The target, the flagellar protein FlaF from an unclassified member of the Hyphomicrobiales: MSYGVSAYSKAKTTAELSPRELEATLLMKGAAKLESVKRDWDVRKGMDDALAYNRKLWTILVTSATDPTNPLPRKAKEDFGKLGVFVLQSLISLAAEPKIEQVNRLIEINATVASGLRN

The starting design, a 91-residue minibinder: MERFDFFERLLEFAERESESGDVDPEEVVEVMLRFYRESEEDEDEEEKEERMEELVAEVAEHLKEFPPPELTYKNLSPSQRKRFERLEALL

The site spans several target helices and the loop from D67 to P73, and the binder meets it with four helices and a long loop. Because all structures here are modeled, read every binding outcome as a prediction, not a measurement. Each variant is built on the best design so far, called the reference. Substitutions are always in the binder.

Problem: Would E8W, F66M and R83T tighten or loosen the predicted grip on the target?

Solution: Loosen it. Binder W8, in helix 1, trades a salt bridge to target R74 for packing on K77 and E78, while T83, in helix 4, loses one to target E23. Loop residue M66 moves from target P73 to R20 and L72, and the pose shifts. The lost charge pairs may contribute.

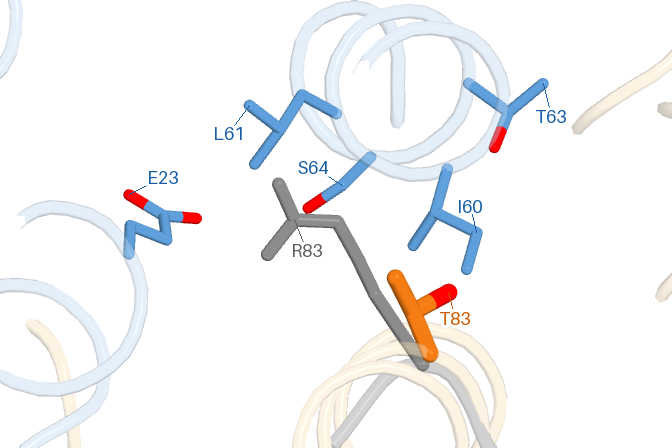
R83T near target E23, I60 and S64, with the old side chain gray, the new one orange and target residues blue. These views use one predicted model apiece and draw its polar contacts as dashes; the text follows the consensus of the predictions, so the two can differ.

Problem: Are H62S, K64R and F84Y bad news for predicted binding?

Solution: No, good news. Binder Y84 keeps its ring against target P19 and L22 and adds a hydrogen bond, presumably through its hydroxyl, to the L17 backbone. In helix 3, binder R64 gains a hydrogen bond to target S115, while S62 gives one up to target D79. The new bonds may outweigh the loss. All three substitutions enter the reference.

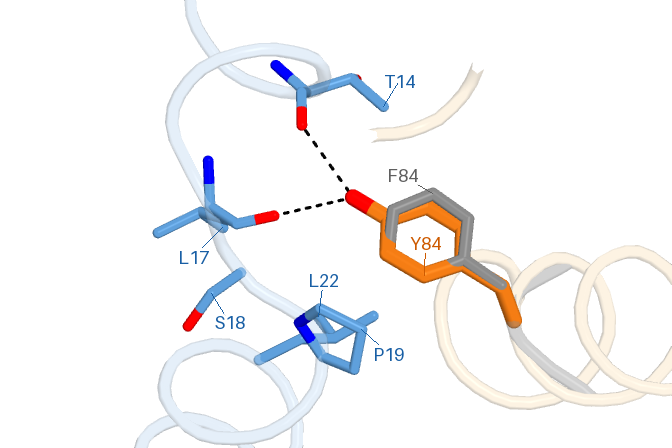
F84Y beside target L17, P19 and L22.

Problem: Is the computed effect of V56A, L63V and R64M on affinity positive, negative or null?

Solution: Negative. All lie in helix 3. Binder A56 keeps its partners, but the shorter V63 no longer reaches target L72, and M64 cannot hydrogen-bond to target S115. Binder Y84 also loses its bond to target L17. Poorer nonpolar filling is one plausible cause.

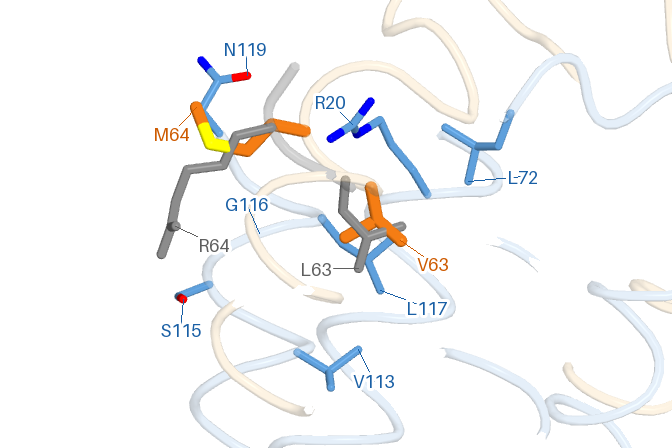
L63V and R64M near target L72, S115, G116 and L117.

Problem: Is predicted binding enhanced by V29A, L63Y and R83T?

Solution: No, greatly diminished. The model cannot place this variant reliably, so its contacts are unknown. In the reference, binder V29 in helix 2 rests on target T59 and L88, L63 nestles against target L72, G116 and L117, and R83 only grazes the target. Alanine might leave a gap and tyrosine might crowd its neighbors.

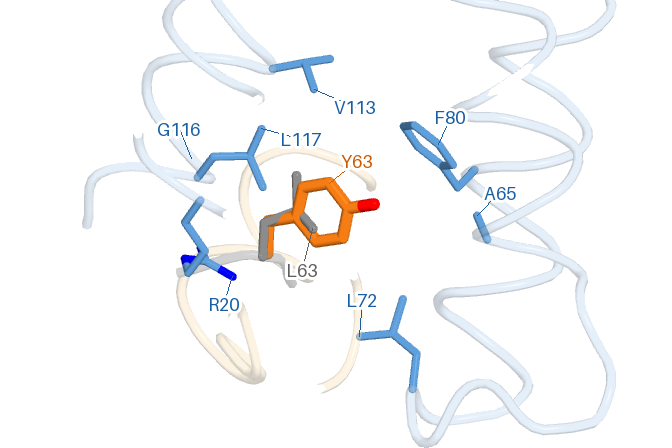
L63Y among target R20, L72, G116 and L117.

Problem: Would L55T, R64A and L71I be expected to compromise the binder's hold?

Solution: Unlikely; it probably stays about the same. Binder T55 in helix 3 keeps target D79 but leaves K82 and L83, A64 loses the bond to target S115, and loop residue I71 only brushes target P19. These contacts seem dispensable, perhaps helped by binder M52 now reaching target L83. The reference stands.

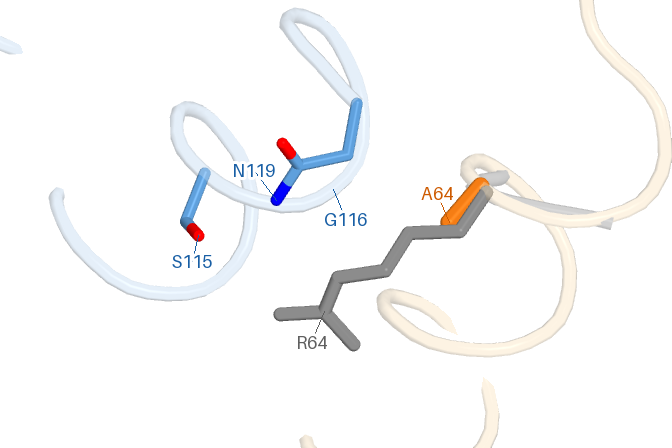
R64A near target S115, G116 and N119.

Problem: Would M52Q, F66L and L90F tighten or loosen the modeled grip?

Solution: Loosen it greatly. At the end of helix 4, binder F90 loses leucine's packing on target L26 and L57 and the backbone hydrogen bond to K29. Binder L66 loses target L72, and Q52 brings a polar amide against target F86 and I109. A poorer hydrophobic fit could lie at any of these places.

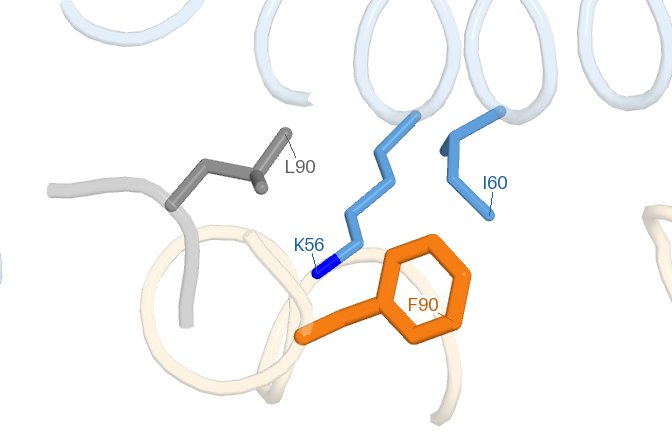
L90F near target K56 and I60, with the old binder laid onto the new pose.

Problem: Do P25Y, E58A and L87N spell bad news for computed affinity?

Solution: Yes, very bad news. Binder L87 in helix 4 sits among target L22, E23, L26 and I60, whereas polar N87 makes no lasting contact. Binder Y25 in helix 2 reaches target T63 and D67, A58 in helix 3 removes a like charge near target D79, and the pose shifts. Vacating the leucine's largely nonpolar patch is a likely cost.

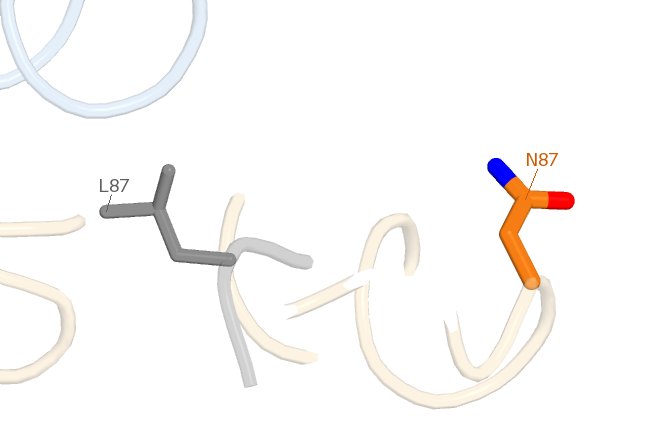
L87N, with the old binder laid onto the new pose and no target residue near enough to draw.

Problem: Is the predicted effect of L55Y, A60L and L63N positive, negative or null?

Solution: Negative. Binder N63 loses its packing and the backbone hydrogen bond to target R20. Also in helix 3, Y55 keeps only target K82, while L60 adds target I109. A polar side chain seems a poor match for the surface that binder L63 covers, though this variant cannot isolate that effect.

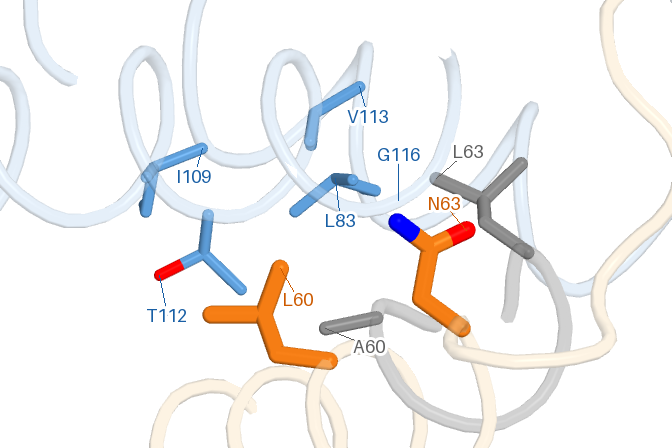
L63N and A60L near target I109, T112 and G116, with the old binder laid onto the new pose.

Problem: Do S18H, V59L and R83H enhance modeled binding?

Solution: Yes, enhanced. Binder H18 in helix 1, where serine had no lasting contact, hydrogen-bonds to the target T63 backbone and packs on D67 and P68. Binder H83 replaces a glancing arginine, packing on target T63 and S64 and bonding to D67. In helix 3, L59 exchanges target L83 for A76. Histidine can both pack and hydrogen-bond, which may suit this polar stretch. All three substitutions are kept.

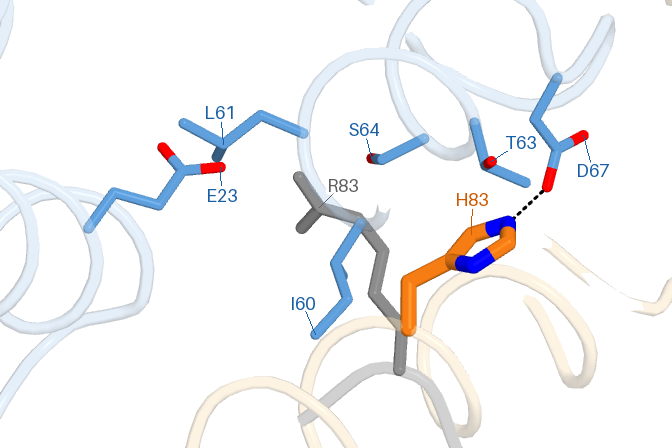
R83H beside target T63, S64 and D67.

Problem: Would L63Y and H83A compromise the predicted hold?

Solution: Yes, severely. The pose shifts, leaving binder Y63 just grazing target K56, away from leucine's partners L72, F80, G116 and L117. Binder A83 loses all steady contact, including the bond to target D67. Both L63Y variants fare very poorly, suggesting the ring does not fit, but both also alter position 83.

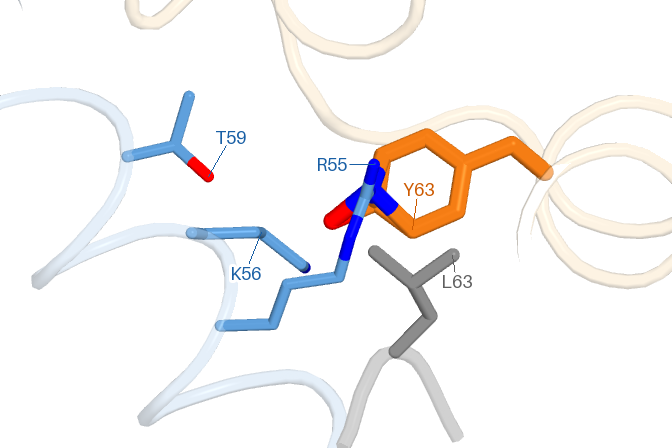
L63Y near target R55, K56 and T59, with the old binder laid onto the new pose.

Problem: Would R51E and E88K tighten or loosen the computed grip?

Solution: Neither, likely. Binder position 51 in helix 3 has no lasting contact with either charge, and position 88 in helix 4 only skims target L22. Such peripheral charges appear to matter little, and the reference is unchanged.

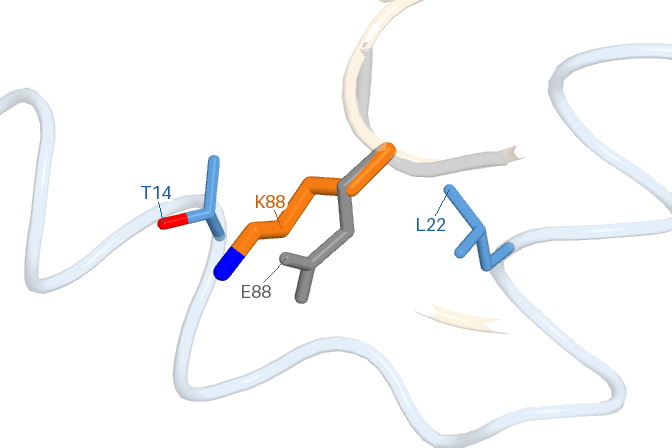
E88K near target T14 and L22.

Problem: Are E49D and Y73L bad news for modeled affinity?

Solution: Yes, bad news. Binder D49 in helix 3 preserves the salt bridge to target R105. Loop residue L73, however, loses tyrosine's hydrogen bond to the target L17 backbone and its packing on S18 and P19. Binder H83 also parts from target D67. The missing tyrosine looks the likelier cause.

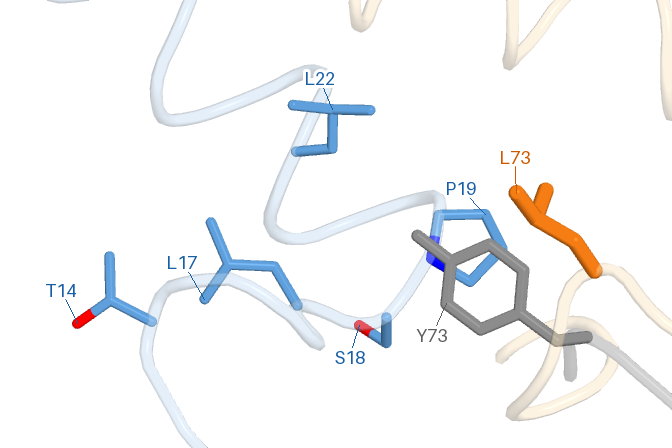
Y73L near target L17, S18 and P19.

Problem: Is the expected effect of F7A and M52F on affinity positive, negative or null?

Solution: Positive. Binder F52 keeps methionine's contacts with target L83 and F86 and adds K82. In helix 1, the small A7 touches target E78 as well as K82, while binder L10 gains target G81 and K82, and L11 gains K77. Trimming one side chain may let that helix settle closer as the new ring covers a nonpolar patch. Both substitutions join the reference.

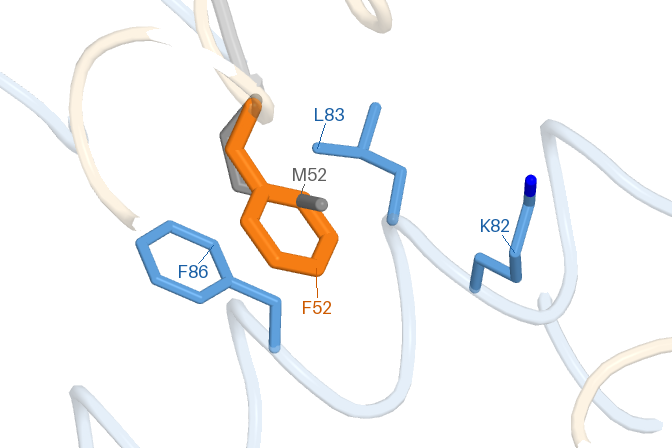
M52F against target K82, L83 and F86.

Problem: Is computed binding enhanced by P67L, P68G and S79R?

Solution: No, diminished. Binder R79 in helix 4 forms a salt bridge to target D67 in place of serine's hydrogen bonds to D67 and T69. In the binder's loop, G68 scarcely reaches target R20, on which proline packs, and L67 has no steady contact. The salt bridge may not repay the lost bonds, and removing two prolines could slacken the loop.

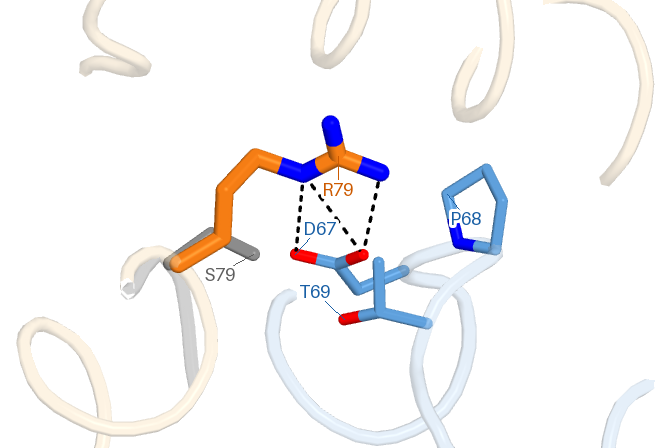
S79R near target D67, P68 and T69.

Problem: Would V56S, P67L and L71Q compromise the modeled hold?

Solution: Unlikely; it stays much the same. Binder S56 still meets target L83 and I109 but loses T112, Q71 lets go of target P19, and L67 grazes target N119. These positions seem fairly tolerant, and the reference stays.

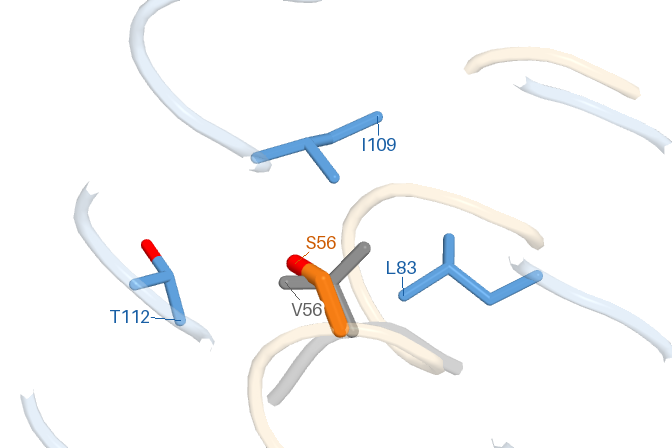
V56S near target L83, I109 and T112.

Problem: Would A14L and R51E tighten or loosen the expected grip?

Solution: Loosen it greatly. Binder L14 in helix 1 meets target T66, as alanine does, and E51 has no steady contact. Binder L10, E15 and P25 lose target K82, P68 and T63, respectively. Since R51E appeared harmless earlier, the likelier explanation is that leucine wedges the helix away.

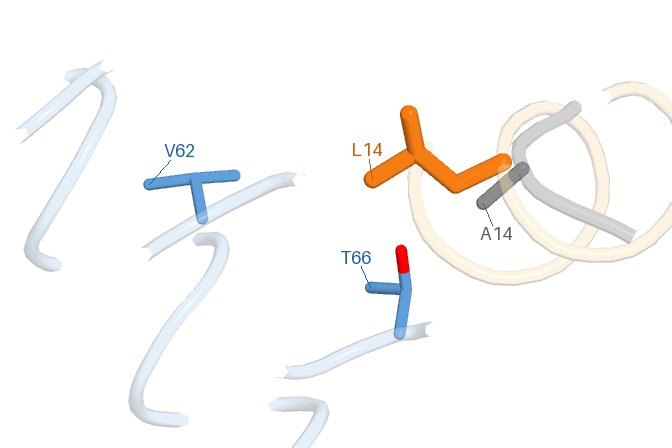
A14L near target V62 and T66.

Problem: Are P67L and S77P bad news for predicted binding?

Solution: Yes, very bad news. Binder loop residue P77 still packs on target T69 but loses serine's hydrogen bond to it, and L67 makes no lasting contact. Binder L10 and L11 also lose contacts. P67L was tolerated in another combination, so suspicion falls on the new proline, which cannot donate a hydrogen bond and may distort the approach to helix 4.

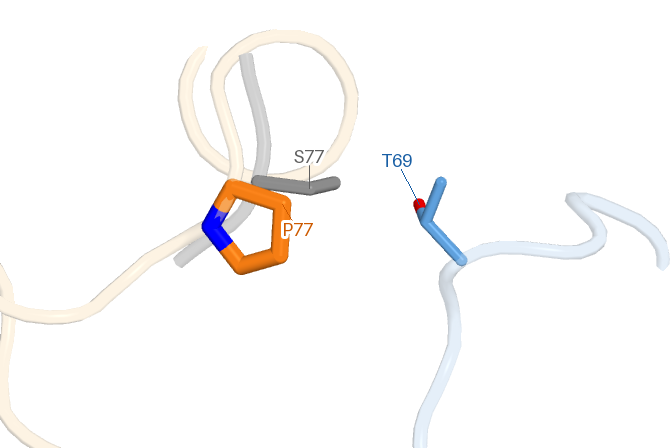
S77P beside target T69.

The best design carries F7A, S18H, M52F, V59L, H62S, K64R, R83H and F84Y, and is predicted to bind far better than the start: MERFDFAERLLEFAEREHESGDVDPEEVVEVMLRFYRESEEDEDEEEKEERFEELVAELAESLREFPPPELTYKNLSPSQRKHYERLEALL

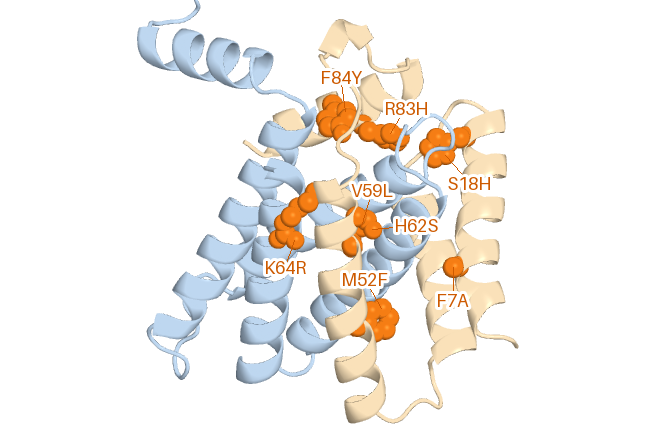
The final complex, with the target pale blue, the binder pale orange and side chains that differ from the start as orange spheres.

What does this target want? Because substitutions come in groups, individual roles remain inferences. The predictions favor leucine at binder 63, against target G116 and L117, and at binder 87 and 90, around target L26. They favor phenylalanine at binder 52, on target L83 and F86, and alanine at binder 7 and 14, where helix 1 lies close to the target.

They also favor side chains that can hydrogen-bond along the target's T63 to T69 stretch, namely histidine at binder 18 and 83 and serine at 77 and 79, together with tyrosine at binder 73 and 84 near target L17 and P19. Binder 51, 71 and 88 appear forgiving. The predictions argue against polar or aromatic replacements for the key leucines, extra bulk at binder 14 and proline at binder 77.